The target is a DUF4145 domain-containing protein from Actinomycetes, and the sequence used here may be just one domain of it.

Target sequence: MPDAIAAAASEGYECRSIGALRGAALLARAVIEATAKAKDIKSGNLQSKIDALHERGLIREHVKEAAHEARFFGNDMAHGDFEVEVDVDSADEVLVIMDEVLNDVFQSPARTERLKQSREARKIIAEIDAAAEMRAIEGATDQPGG

The binding site is mostly helical, spanning target residues Ala4 to Lys37 plus a patch from Met77 to Phe82. The binder is a 71-residue minibinder with two helices.

Starting binder: DDFLDDLRDYWEDVDRRATRRTRRRFRRIRRRNGGSSEEIDRQYRRALRYIPRVVRRGYRTIAWLYHELNN

Here is the predicted structure of the unmutated complex.
């Protein structure tokens, strides 16, 4: 898997970890487009690139169908549109679809790299949460007065 | 450019919200611990460094892609 694609996929997970949901979704779309470009599919819109990936046998049919669902998030950089909000479930779904595309196109190396990226992002959050798990840490107002 | 202005505003808002959430969380942590500690301070600083790093990279990458698609 090309380093630039791996880096962009990692950025998608980093954005997710801080609540940048629209940013994560846009990066996931960008990774799919870059993957098509890495396979010499350079022209057309995102829809035609997903179709071309499938026609060349690079992604399975259910991955193509899932990637088309991700395409419908409504944000379109080509038209200067950045107004569509993305909820957590949608951002997480798009990141999973990005991983499925990477896995199909690049096989086992893409799966291993995806797991590393996800672990790194979760590790940072877990380390922050570990400070919250020190015995003086509570998520509510149950601390004794004074 | 309207898109780039909106993008900058978005990422500034992400930074502000994530930072505020982190500060609020660590205030709560310190209160329950009876004050700060070296561990608490280290994790607080780590969180405050991580947020702007992610924001800066996300802005740069998306701004670059926007230019590639429209220029």
């Amino acid at each position: 898997m090309p380093d630039a694609i791996a880096a962009a996929a990692s950025e998608g997970y980093e954005c997710r970890s801080i609540g940048a949901l629209r940013g994560a979704a846009l990066l996931a779309r960008a990774v799919i487009e870059a993957t098509a470009k890495a396979k010499d599919i350079k022209s057309g819109n995102l829809q035609s690139k997903i179709d071309a990936l499938h026609e060349r046998g690079l992604i399975r049919e259910h991955v193509k169908e899932a990637a088309h669902e991700a395409r419908f998030f409504g944000n379109d950089m080509a038209h200067g549109d950045f107004e569509v909000e993305v909820d957590v479930d949608s951002a997480d779904e798009v990141l999973v679809i990005m991983d499925e595309v990477l896995n199909d196109v690049f096989q086992s190396p893409a799966r291993t790299e995806r797991l590393k990226q996800s672990r790194e992002a979760r590790k940072i959050i877990a380390e922050i949460d570990a400070a919250a798990e020190m015995r003086a840490i509570e998520g509510a107002t149950d601390q004794p007065g004074g | 450019d309207d898109f780039l202005d909106d993008l900058r505003d978005y990422w500034e808002d992400v930074d502000r919200r994530a930072t505020r959430r982190t500060r609020r969380r660590f205030r709560r942590i310190r209160r329950r611990n009876g004050g700060s500690s070296e561990e608490i301070d280290r994790q607080y600083r780590r969180a405050l460094r991580y947020i702007p790093r992610v924001v800066r990279r996300g802005y740069r990458t998306i701004a670059w892609l926007y230019h590639e698609l429209n220029n």

All structures and outcomes below come from computation, so read them as plausible but untested predictions. Every change is to the binder, and each mutant is compared with the parent sequence, the best design so far.

What does p.Tyr10Asp do in the first helix?

Prediction: The mutant ranks lower. Binder Tyr10 hydrogen bonds to the target backbone at Leu21, Arg22 and Gly23 and lies against Phe82. Aspartate keeps only the Phe82 contact, probably because it is too short to reach the rest.

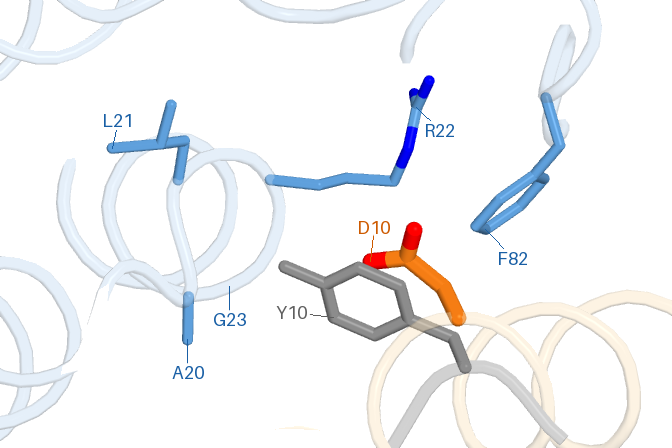
Change p.Tyr10Asp near target Arg22, Gly23 and Phe82, with the old side chain gray, the new one orange and target residues blue. These views use one predicted model apiece and draw its polar contacts as dashes; the text follows the consensus of the predictions, so the two can differ.

How does p.Gly58Tyr/p.Leu69Ile fare in the second helix?

Prediction: It is a far poorer predicted binder. Binder Gly58 grazes target Glu11 and Cys15, and Leu69 grazes target Glu33 and Met77. The mutant has no reliable placement. A tyrosine crowding the glycine's space is a plausible cause, but neither change is tested alone.

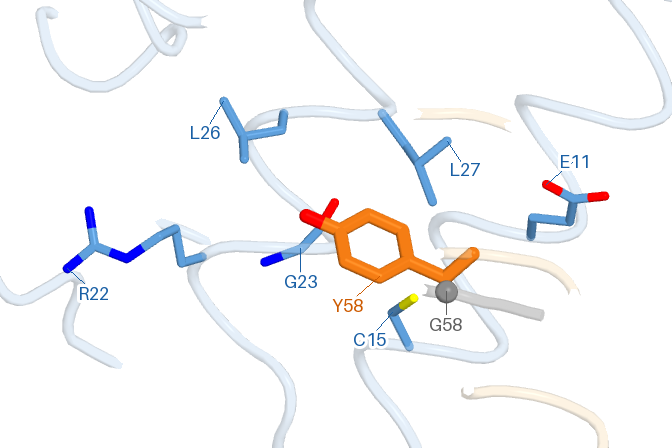
Change p.Gly58Tyr with target Glu11, Cys15 and Leu27.

What about p.Asp1Asn/p.Ile62Leu?

Prediction: This mutant ranks higher and becomes the parent sequence. Binder position 1 has no lasting target contact either way. Leu62 keeps isoleucine's contacts with target Leu26 and Leu27 and trades Gly23 for Met77. Leucine may fit this greasy patch better, though the changes are not separated.

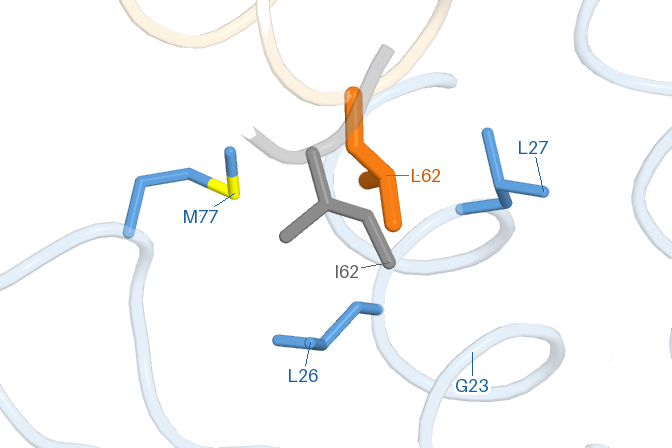
Change p.Ile62Leu among target Gly23, Leu26, Leu27 and Met77.

What follows from p.Tyr50His/p.Leu62Ile?

Prediction: The pair is predicted to be harmful. Binder His50 keeps tyrosine's hydrogen bond to target Ser17 but loses its contact with Ile18, while Ile62 loses target Met77. Either loss of hydrophobic contact could matter.

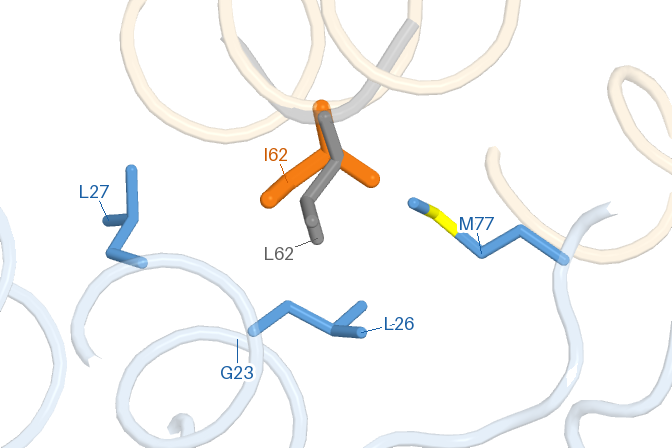
Change p.Leu62Ile beside target Leu26, Leu27 and Met77.

How does p.Tyr10Glu compare?

Prediction: It ranks about level, and the parent stays. Binder Glu10 gives up the backbone hydrogen bonds but still touches target Arg22 and Phe82, and it forms a salt bridge with Arg22. That charge pair, which the shorter aspartate does not make, may compensate.

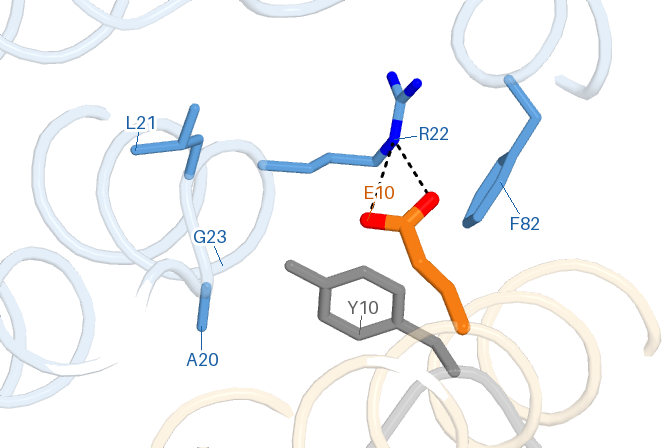
Change p.Tyr10Glu near target Arg22 and Phe82.

What is the effect of p.Leu62Met?

Prediction: The mutant is a poorer predicted binder. Methionine keeps leucine's contacts with target Leu26, Leu27 and Met77 and adds Gly23, so contacts alone do not explain the drop.

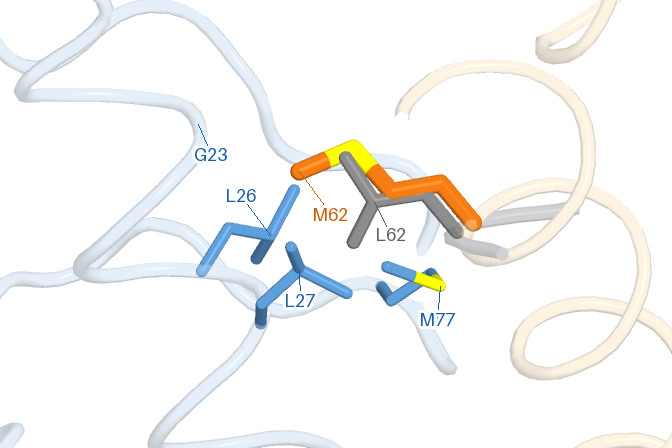
Change p.Leu62Met with target Gly23, Leu26, Leu27 and Met77.

Where does p.Gly58Ala land?

Prediction: It ranks higher and is carried forward. Like glycine, binder Ala58 only brushes target Glu11 and Cys15, and it now brushes Leu27 too. A methyl group may fill a small gap, and alanine also favors a helix more than glycine does.

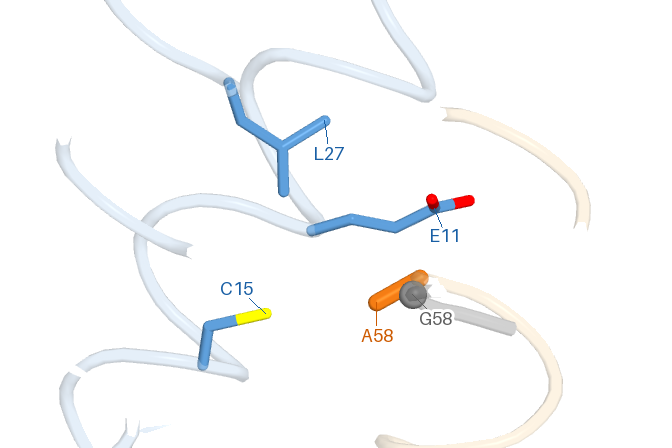
Change p.Gly58Ala facing target Glu11, Cys15 and Leu27.

What does p.Phe3Tyr bring?

Prediction: It is predicted to be harmless, but is not kept here. Either ring at binder position 3 rests against target Met77, Gly80 and Phe82. Tyrosine also reaches Ala78, with no clear benefit.

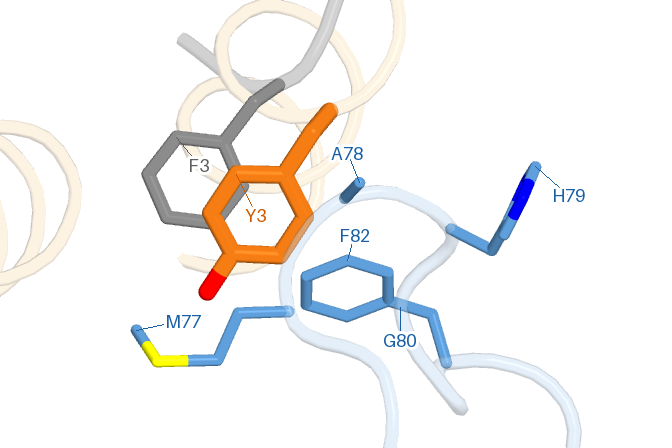
Change p.Phe3Tyr along target Met77 to Phe82.

And p.Leu65Phe?

Prediction: This is a better predicted binder and the new parent sequence. Binder Leu65 touches target Ala30, whereas phenylalanine spans Ala8, Ala30 and Ala34. Those small side chains likely leave room for a broad ring. Binder Phe3 loses its contact with target Gly80 along the way.

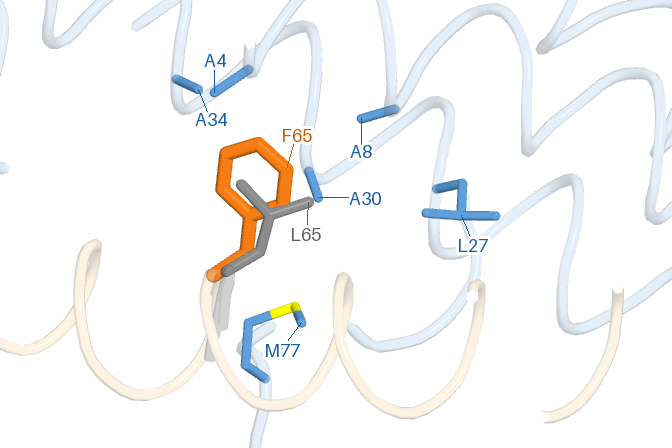
Change p.Leu65Phe with target Ala8, Ala30 and Ala34.

What happens with p.Leu62Lys?

Prediction: The mutant ranks far lower. Binder Lys62 leaves target Leu26 and Leu27 and forms a salt bridge with Asp81, apparently a poor exchange for hydrophobic packing. The salt bridge between binder Glu68 and target Lys37 also disappears, as does binder Phe3's contact with target Met77.

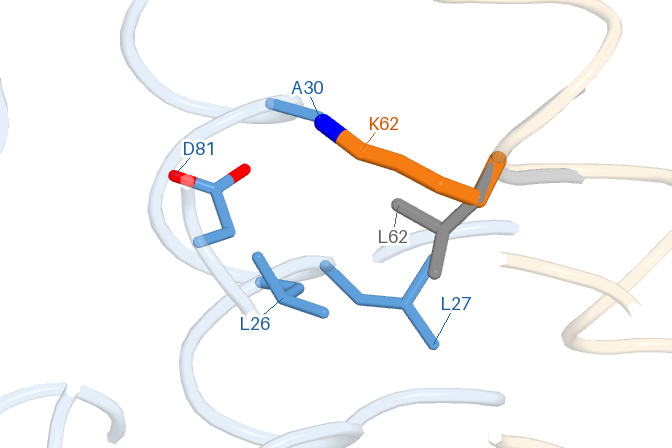
Change p.Leu62Lys near target Leu26, Leu27 and Asp81.

How does p.Val14Ile/p.Arg17Ala do?

Prediction: The ranking hardly moves, and the parent stays. Binder Ile14 adds target Ile18 to valine's contact with Ala20. Neither arginine nor alanine at binder position 17 engages the target consistently.

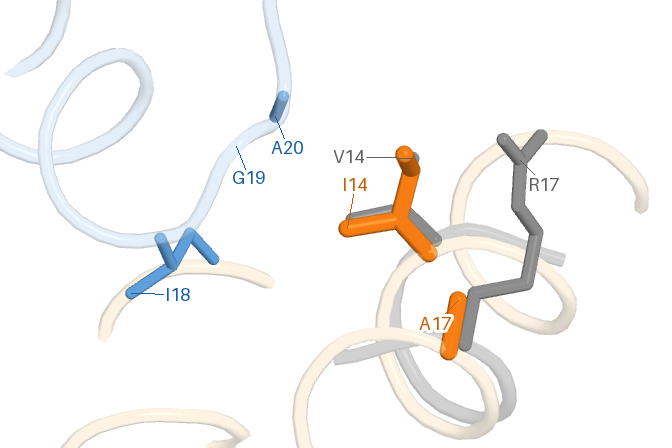
Changes p.Val14Ile/p.Arg17Ala with target Ile18, Gly19 and Ala20.

And p.Val14Ile alone?

Prediction: It is predicted to be harmless, and again is not adopted. Both side chains meet target Ala20, suggesting that either branched hydrophobic residue serves.

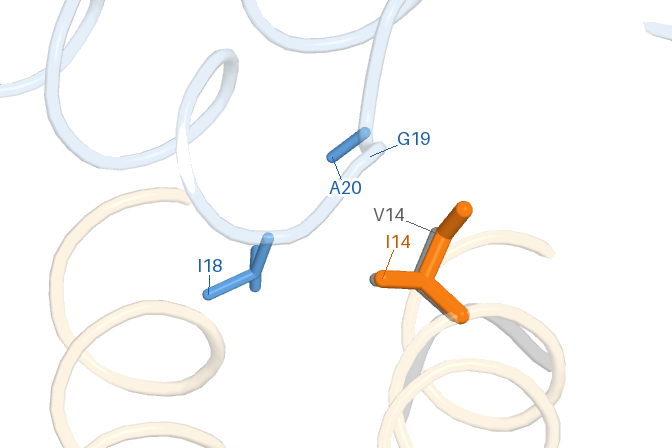
Change p.Val14Ile beside target Ile18, Gly19 and Ala20.

What comes of p.Val54Ala?

Prediction: It is predicted to be harmful. Binder Val54 sits against target Glu14, Cys15 and Ile18, while alanine only skims Glu14 and Ile18. The smaller side chain probably leaves this spot underfilled.

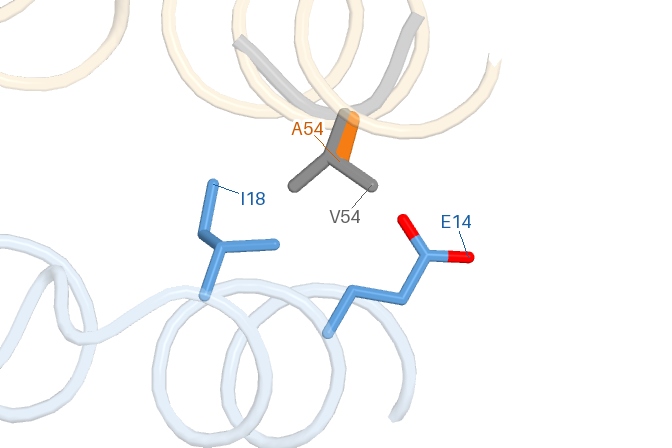
Change p.Val54Ala opposite target Glu14 and Ile18.

How does p.Tyr10Asn/p.Asn70Leu rank?

Prediction: It ranks about the same and is not kept. Binder Asn10 retains only target Phe82, and position 70 moves from grazing target Met77 to touching Glu33. The binder shifts, so its Trp11 loses target Cys15 and Ala20 while its Arg17 gains a salt bridge with target Glu85. Gains may offset losses, obscuring each change's effect.

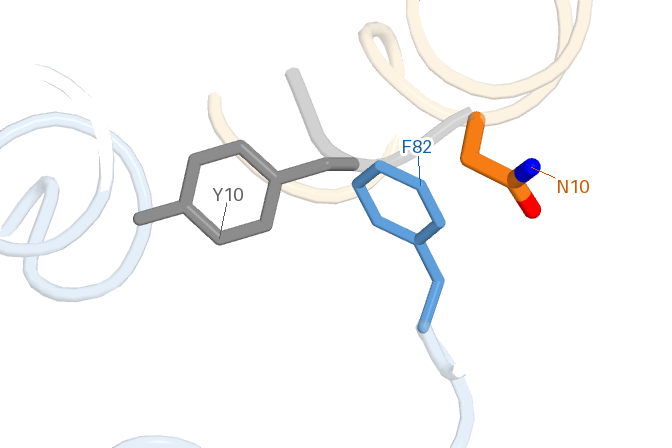
Change p.Tyr10Asn next to target Phe82.

What does p.Leu62Trp do?

Prediction: The result is a much poorer predicted binder. Tryptophan still meets target Leu26 and Leu27, but the binder shifts and its Phe3 loses target Met77. The large ring probably cannot fit without displacing the helices.

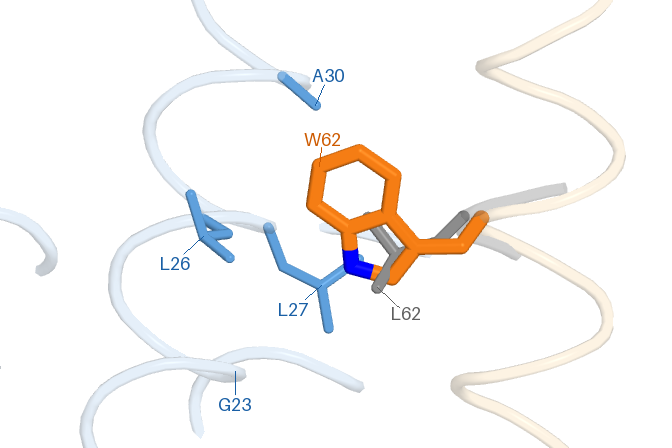
Change p.Leu62Trp with target Leu26, Leu27 and Ala30.

What about p.Phe3Tyr/p.Val14Ile/p.Trp64Phe?

Prediction: The combination is predicted to be helpful and becomes the parent sequence. Binder Tyr3 keeps target Met77 and Phe82 but drops Ala78, Ile14 keeps target Ala20, and Phe64 loses tryptophan's contact with target Ala4. These contacts do not explain the gain. The first two changes are neutral singly, but p.Trp64Phe is never tested alone, so credit stays with the group.

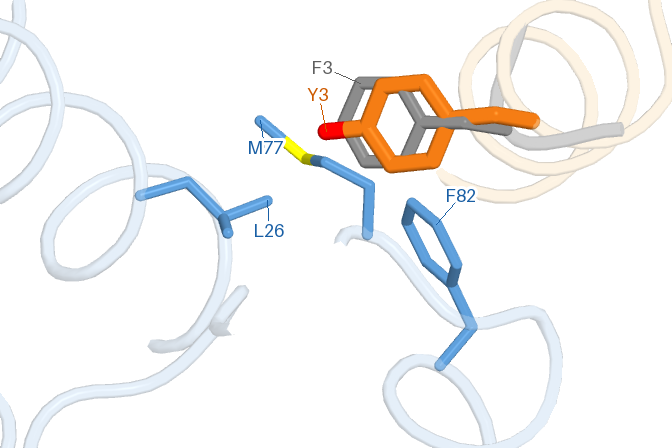
Change p.Phe3Tyr near target Leu26, Met77 and Phe82.

How does p.Tyr3Val/p.Ala18Trp/p.Tyr50Trp fare?

Prediction: It ranks far lower. In the parent, binder Tyr3 covers target Met77 and Phe82, while binder Ala18 and Tyr50 both border target Ile18. The mutant finds no dependable binding position. Removing one ring or crowding in larger ones could each be responsible.

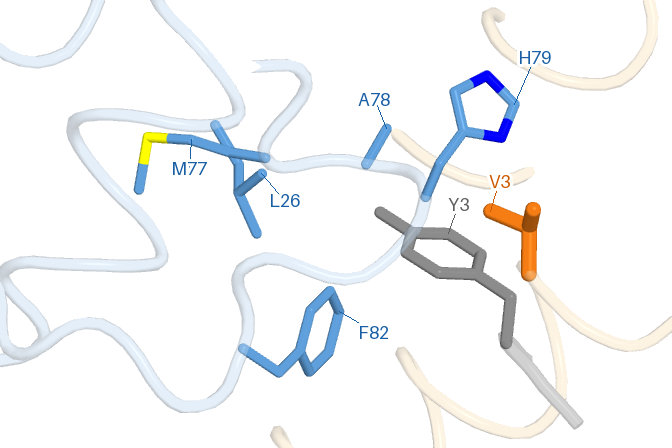
Change p.Tyr3Val with target Met77, His79 and Phe82.

What is the effect of p.Tyr44Leu?

Prediction: It is essentially neutral, and the parent stays. Neither residue at binder position 44 makes a lasting target contact, which fits that result.

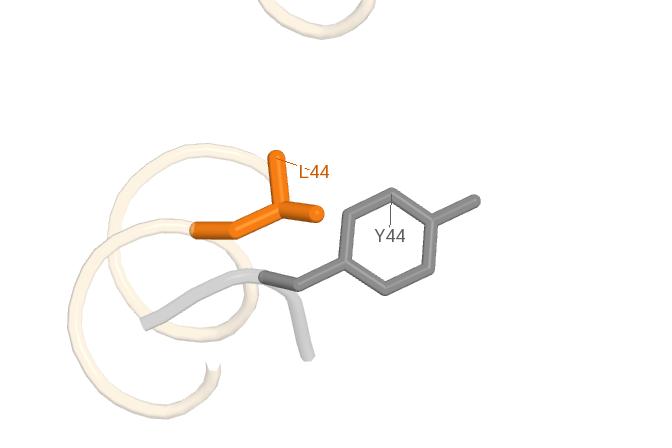
Change p.Tyr44Leu, with no target residue close enough to draw.

The best design overall carries p.Asp1Asn/p.Phe3Tyr/p.Val14Ile/p.Gly58Ala/p.Ile62Leu/p.Trp64Phe/p.Leu65Phe. It ranks far higher than the start, and its interface is predicted with confidence.

Final binder: NDYLDDLRDYWEDIDRRATRRTRRRFRRIRRRNGGSSEEIDRQYRRALRYIPRVVRRAYRTLAFFYHELNN

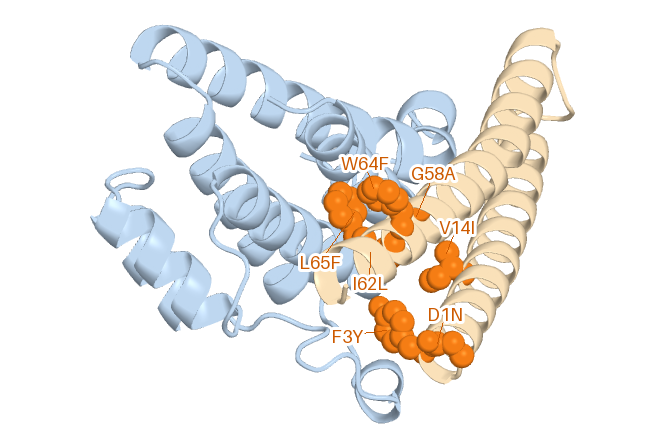
The final complex, with the target pale blue, the binder pale orange and side chains that differ from the start as orange spheres.

For this target, the predictions favor hydrophobic side chains of carefully matched size along the binder's second helix. That means valine at 54 against target Glu14, Cys15 and Ile18, alanine at 58, leucine at 62 against target Leu26 and Leu27, and phenylalanine at 65 over the target's alanines. Polar contacts accompany them in the modelled complex, with binder Tyr50, Thr61 and Glu68 meeting target Ser17, Glu11 and Lys37, respectively.

On the first helix, the favored designs keep an aromatic ring at 3 near target Met77 and Phe82, and valine or isoleucine at 14. Tyrosine or glutamate at 10 can engage target Arg22, while binder Trp11, never varied, covers target Cys15, Ala20 and Gly23.

The predictions argue against aspartate at binder position 10, alanine at 54, and methionine or especially lysine or tryptophan at 62. Bulky rings at binder positions 18 and 58 and tryptophan at 50 also look risky, although they are tested only alongside other changes.